# A nanobody against the UPF0235 protein ENV68_00460

## The covered surface

The binder covers a patch of ENV68_00460, a UPF0235 protein from Burkholderiales. The patch combines a partly hydrophobic helix face, a proline just before that helix, and a nearby loop with charged side chains. All structures and outcomes here are computed, so each change in binding is a prediction and not a measurement.

Target sequence: MSSSARYPAWLHSDGAATLLDVHVVPNARRTQLDGEHGDMLRVRLGAPAVDGKANAAMTDFLATCCAVPRRDVQIRSGLAARRKRVRIEAPADAVWLRLSVLLQQSG

Starting nanobody: QVQLQESGGGLVQAGGSLRLSCAVSGITISSYNMYWYRQAPGKQRELVAIISRSGDTPYADSAKGRFTISRDNTKNTVYLQMDNLKPEDTAVYYCNAAGRYGAYWGQGTQVTVSS

Computed backbone of the complex, before any changes:
Amino acid sequence: MSSSARYPAWLHSDGAATLLDVHVVPNARRTQLDGEHGDMLRVRLGAPAVDGKANAAMTDFLATCCAVPRRDVQIRSGLAARRKRVRIEAPADAVWLRLSVLLQQSG
Amino acid sequence: QVQLQESGGGLVQAGGSLRLSCAVSGITISSYNMYWYRQAPGKQRELVAIISRSGDTPYADSAKGRFTISRDNTKNTVYLQMDNLKPEDTAVYYCNAAGRYGAYWGQGTQVTVSS
């Protein structure tokens, strides 16, 4: 791996925004970041995998983590899948700074 | 039109302090996440500090404990207080607003820290 890699494999710059590759685990005891699994960010959700509830819980949680409004977090693919690509209307540097701190605290 | 204008840079001896200002027009800063970046010669621009809409203030490791980002919503101005400055802090410092409005940058202000 090159020493010039700025971000983990699951975090990508998308112009002024950020793309995340997320693995969702629904029906968890509480909502939390649960580290990396493969090339994905694993997110546990305290919501069931029905009627879009897990998707809503995930977008709410990531919005809080990144300090952006809910409308600035959008699922770009994988609406019905546990592996999702999510767009966040914030710079990759800022998203990485915030998520890296939270991952250290939860680990 | 959104305009960001940095000031307060200059030459300072190691161990000294500077306060940078970013005067903003065209947006209301309390409604946005605001950022300070810096770029040293020959290096990529790097994030230094964030002040979010809610007022929380994450810092890059290089800035923690020495720099303080703040804002004055009545003046629509963002600040970066830099204490215990080191030669490696020498850079052009940029104020930034980014998100769904795109990315807006100021012209930058030069900070030079002599040993």

Numbering runs sequentially along each chain, without an antibody numbering scheme. At the start, the nanobody's Y37, L47, I50 and P58 cover the target helix at D93, A94, L97 and R98, and its D56 forms a salt bridge with R98. Binder Y35 and A98 rest against target P91. At the charged loop, binder N33 hydrogen-bonds to the backbone of A67, while binder R100 lies against R71 and pairs with D72.

Each round is compared with the parent sequence, meaning the best design up to that point. All replacements are in the binder.

## CDR3, CDR1 and the target loops

Round 1 makes N96→Y, which in this model appears to leave the binder better at binding the target. The CDR3 asparagine has no steady partner, whereas tyrosine reaches target P91. Aromatic rings sit well against proline, which probably explains the gain. Binder Y37 also gains a hydrogen bond to target D93, although binder I50, A98 and R100 lose their contacts with L97, P91 and D72, respectively. Y96 is carried forward.

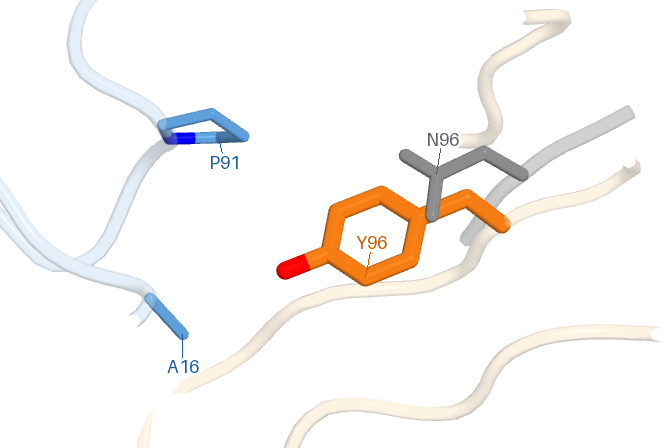
N96→Y beside target A16 and P91, with the old side chain gray, the new one orange and target residues blue. Each close-up shows one of several predicted models, with close polar atoms joined by dashes; the text follows the consensus of the predictions, so the two can differ.

Round 2 tries N33→H + R100→K, which may render the binder far less potent than the parent sequence. In the parent, N33 in CDR1 and R100 in CDR3 hydrogen-bond to the target backbone at A67 and R71. The variant cannot be placed reliably on the target. Lysine keeps the charge but offers different hydrogen-bonding geometry, and histidine is bulkier than asparagine, so either could be responsible.

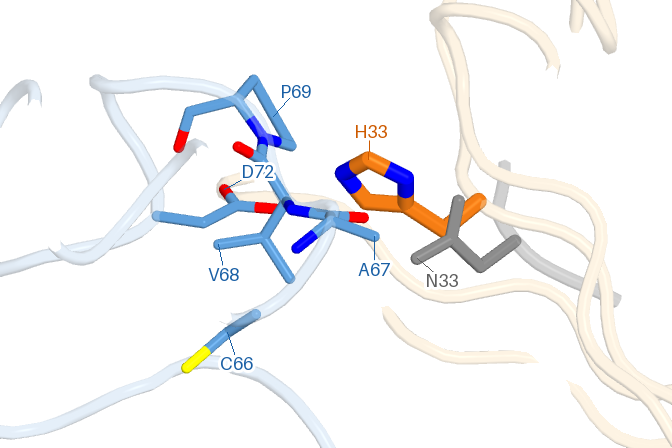
N33→H near target A67, P69 and D72.

Round 3 evaluates Y96→N + R100→T, which is predicted to hurt binding severely. The restored asparagine only grazes target P91. Threonine, short and uncharged, loses arginine's bond to the R71 backbone and hardly reaches D72. The drop is larger than the gain in round 1, suggesting that losing R100 adds a cost of its own.

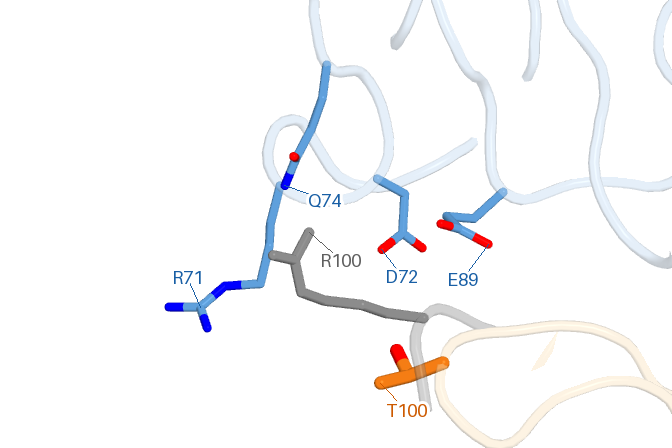
R100→T near target R71, D72 and E89.

Round 4 makes G99→N, and the predicted effect is affinity-reducing. This CDR3 glycine skims target E89, while asparagine finds no lasting partner. Binder R100 regains its salt bridge with D72 and binder R45 forms a backbone hydrogen bond with target R6, but binder R53 leaves P69 and Y96 leaves P91. In this parent, the added side chain may shift the loop at the expense of those proline contacts.

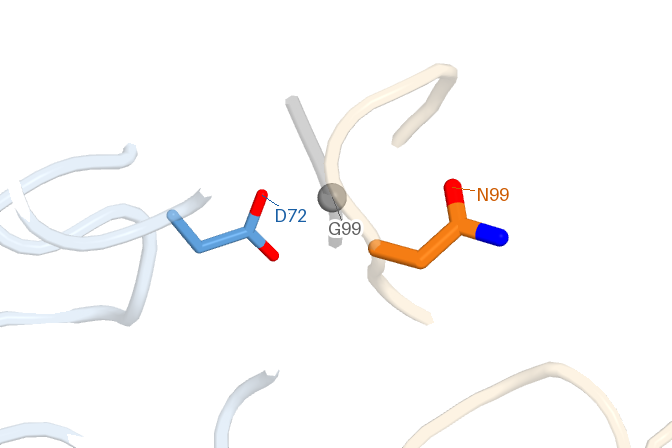
G99→N near target D72.

## The helix face and the proline beside it

Round 5 brings I50→Y + R53→I, a CDR2 pair that appears to strongly disfavor binding in the model. Tyrosine keeps isoleucine's contact with target A94, reaches R98 and hydrogen-bonds to the C66 backbone. I53 stays on target P69, as arginine does, and removes a positive charge near R71. These contacts look favorable and do not explain the loss.

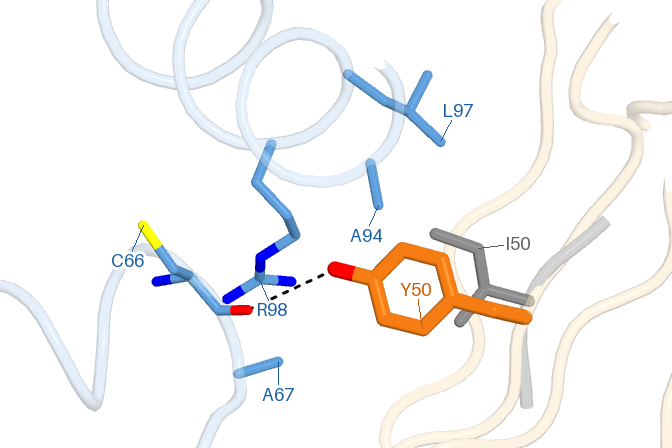
I50→Y among target C66, A94, L97 and R98.

Round 6 makes Y96→F, which in this model leaves the binder about as good at binding as before. Both rings lie against target P91, so the ring seems to matter and the hydroxyl very little. The parent sequence keeps Y96.

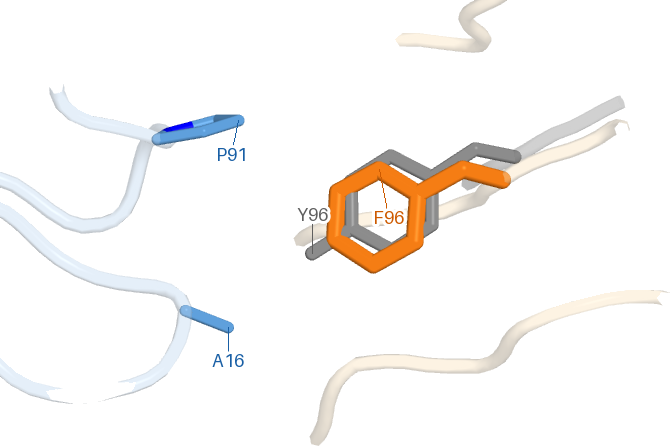
Y96→F beside target A16 and P91.

Round 7 combines A98→V + G99→N, which may render the binder more potent than the parent sequence. Alanine at this CDR3 position only brushes target P91, while the larger valine sits firmly against it. N99 lightly touches target D72 and E89, and binder R100 gains contact with E89. Because G99→N alone is unfavorable in the same parent, valine is the likelier source of the gain, either directly or by helping the loop accommodate asparagine. Both replacements are carried forward.

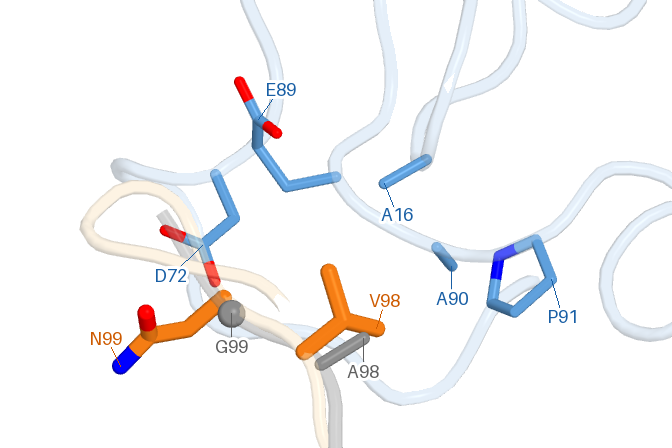
A98→V + G99→N near target D72, E89 and P91.

Round 8 evaluates P58→L + V98→Y, which is predicted to help binding. In CDR2, proline touches target R98, and leucine extends that contact to L97, a natural hydrophobic partner. In CDR3, tyrosine spreads beyond valine's contact with P91 to target A16, A17, E89 and A90, and hydrogen-bonds to E89. Both replacements plausibly bury more surface, though their contributions cannot be separated. Both enter the parent sequence.

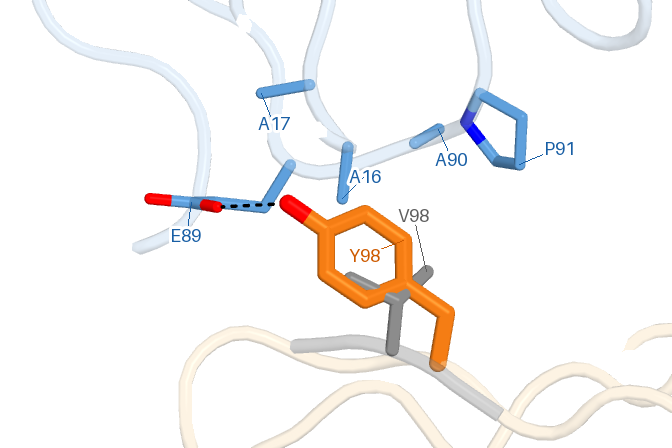
V98→Y among target A16, A17, E89, A90 and P91.

## The aromatic side chains around target P91

Round 9 tries Y35→I + A103→Y, and the predicted effect is roughly affinity-neutral. In CDR1, tyrosine lies against target P91 and A94, which isoleucine scarcely reaches. In CDR3, Y103 turns alanine's faint contact with target A16 into a firm one and hydrogen-bonds to E89. Binder Y98 meanwhile loses that bond and its contacts with A16 and A17, while L58 gains target V101. The new tyrosine seems largely to take over existing contacts, and the pair is not kept.

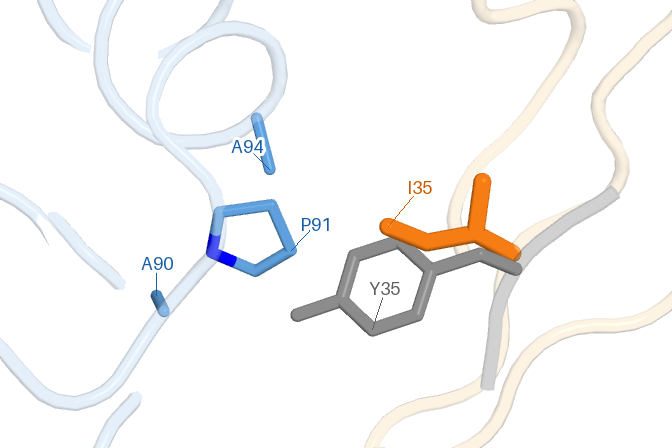
Y35→I beside target A90, P91 and A94.

Round 10 makes Y96→L + Y98→H, which taken together appear about binding-neutral in the model. Leucine has only a light hold on target P91 compared with tyrosine. Histidine still covers target A16, E89, A90 and P91, but lacks the A17 contact and the E89 hydrogen bond. A flat ring at binder position 98 may therefore do most of the work without that bond. The parent sequence stands.

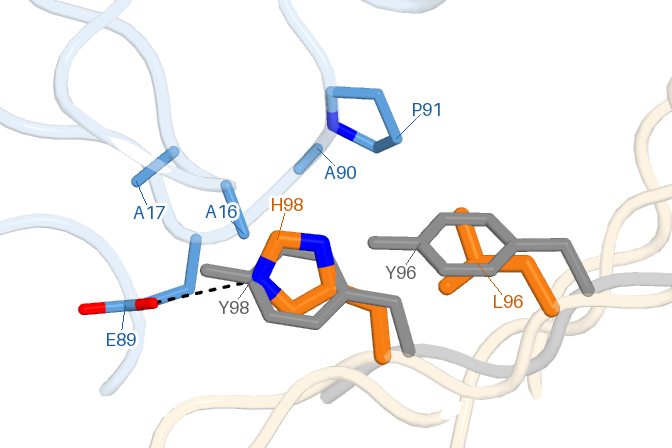
Y96→L + Y98→H near target A16, E89, A90 and P91.

Round 11 tests Y35→F + R53→T, which in this model appears to leave the binder much worse at binding. In the parent, Y35 meets target P91 and A94, and R53 lies along P69. No dependable binding arrangement emerges for the variant. Since position 35 accepts isoleucine in round 9, shortening R53 is a reasonable suspect, but neither replacement is isolated.

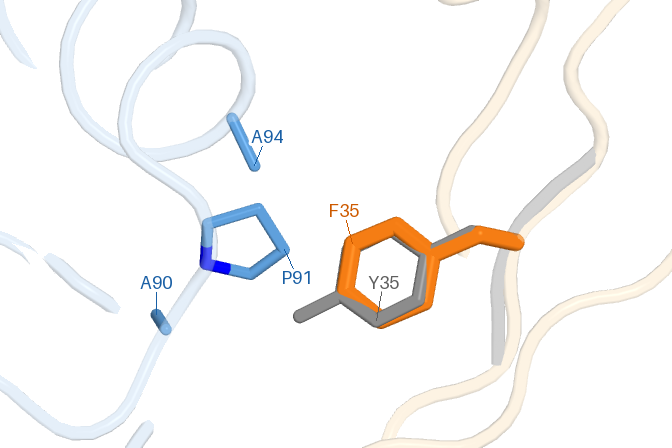
Y35→F near target P91 and A94, with the variant laid onto the earlier design's pose.

Round 12 tries Y35→W + Y98→L, which may make the binder far less potent than the parent sequence. Both parent tyrosines rest on target P91, and the variant's position on the target is uncertain. Tryptophan could crowd the space beside target A94, while leucine lacks the flat ring that spans A16 to the E89 loop. Either explanation remains conjecture.

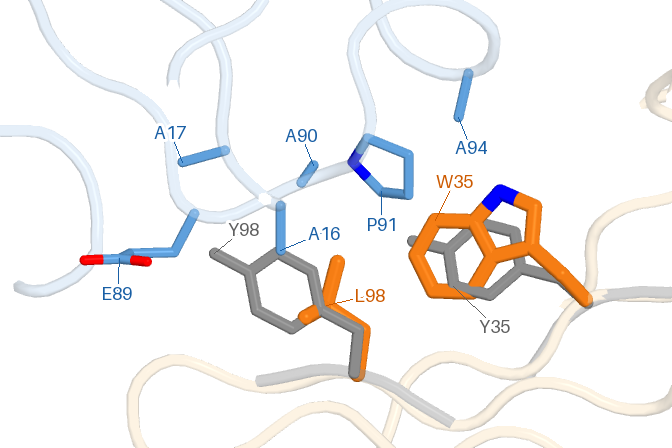
Y35→W + Y98→L near target A16, E89, P91 and A94, with the variant laid onto the earlier design's pose.

## The charged loop and the helix

Round 13 evaluates L58→H + R100→I, which is predicted to hurt binding badly. The parent's L58 covers target L97 and R98, while its R100 lies against R71, D72 and E89 and forms a salt bridge with D72. The variant yields no trustworthy complex. Isoleucine cannot pair with an acid and histidine is a more polar partner for L97, so both sites may suffer.

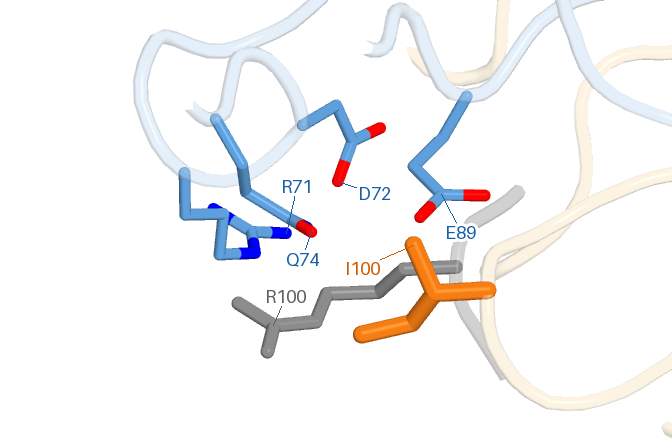
R100→I near target R71, D72 and E89.

Round 14 pairs L58→H + Y101→D, and the predicted effect is strongly affinity-reducing. Histidine stays against target R98 and hydrogen-bonds to it, but loses leucine's contact with L97. In CDR3, Y101 only skims target R71, and aspartate makes no stable contact despite its complementary charge. L58→H features in both this loss and the previous one, which casts suspicion on it without proving it responsible.

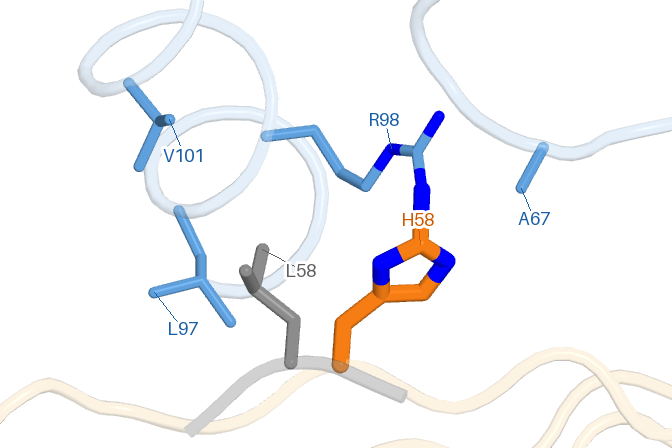
L58→H among target L97, R98 and V101.

Round 15 makes I50→V, which taken on its own appears to disfavor binding in the model. Isoleucine rests against target A94 and R98, whereas valine, one carbon smaller, keeps only a faint touch on A94. Binder N33 also loses its bond to the A67 backbone, Y35 leaves A94 and Y96 leaves P91. A small gap against the helix seems to loosen the wider interface.

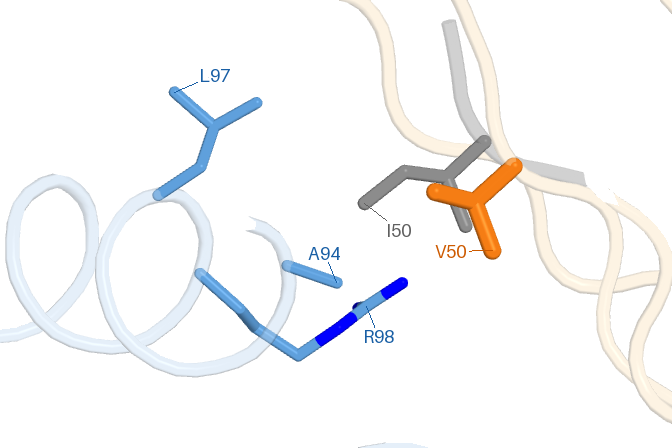
I50→V beside target A94, L97 and R98.

## The surface around target E89 and A94

Round 16 tests I50→M + Y98→E, which in this model appears to leave the binder far worse at binding. The parent's I50 sits on the target helix and its Y98 spans the A16 and E89 region, but the variant has no reliable placement. Glutamate would put a negative charge near target E89, and flexible methionine may fit the helix less snugly than isoleucine.

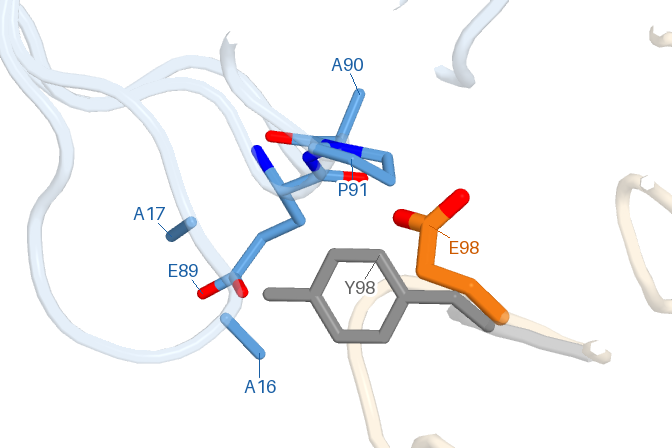
Y98→E near target A16, E89 and P91, with the variant laid onto the earlier design's pose.

Round 17 tries Y96→R + Y98→D, which may render the binder much less potent than the parent sequence. Both new side chains still touch target P91, but aspartate loses tyrosine's contacts with A16, A17, E89 and A90, including the hydrogen bond. Reduced coverage, an acid near E89 and the cost of burying charges against proline could all contribute.

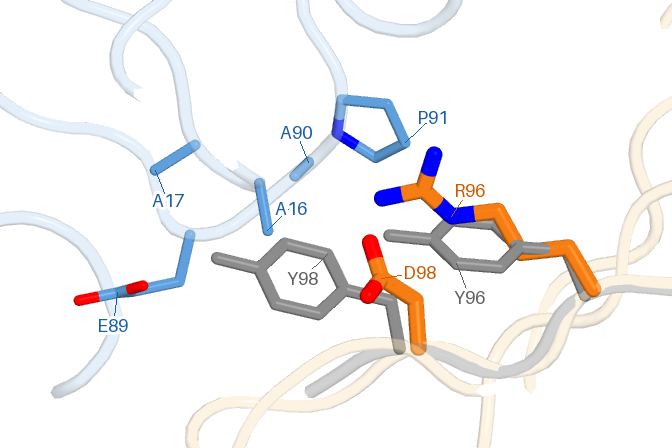
Y96→R + Y98→D near target A16, E89, A90 and P91.

## The overall interface

The best design is the parent sequence from round 8, which differs from the start by P58→L + N96→Y + A98→Y + G99→N. It is predicted to bind far better than the starting nanobody, and its modelled interface is confident.

Final sequence: QVQLQESGGGLVQAGGSLRLSCAVSGITISSYNMYWYRQAPGKQRELVAIISRSGDTLYADSAKGRFTISRDNTKNTVYLQMDNLKPEDTAVYYCYAYNRYGAYWGQGTQVTVSS

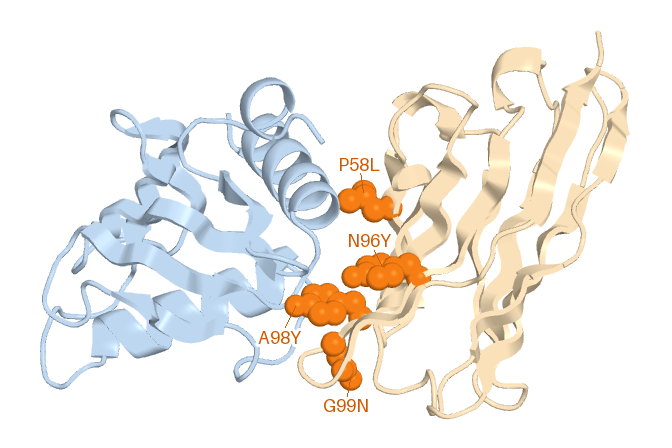
The final complex, with the target pale blue, the binder pale orange and side chains that differ from the start as orange spheres.

The predictions favor broad coverage of target P91 and its neighbors by binder positions 35, 96 and 98. Tyrosine and phenylalanine serve equally at 96. Position 98 does well with a flat ring reaching target A16 and E89, and histidine is tolerated there alongside L96. Binder N99 is retained, but is unfavorable without the accompanying change at 98.

On the target helix, the predictions favor well-fitted hydrophobic side chains: binder L47, I50 and L58 against A94, L97 and R98, with Y37 bonding to D93. At the charged loop, they favor keeping binder N33 on the A67 backbone, R53 along P69 and the long, positive R100 beside D72, although these positions are changed only in pairs.

The clearest thing to avoid is shrinking binder I50. Acids at binder position 98, histidine at 58 and replacements of R53 or R100 also warrant caution, since each appears only in pairs with large predicted losses.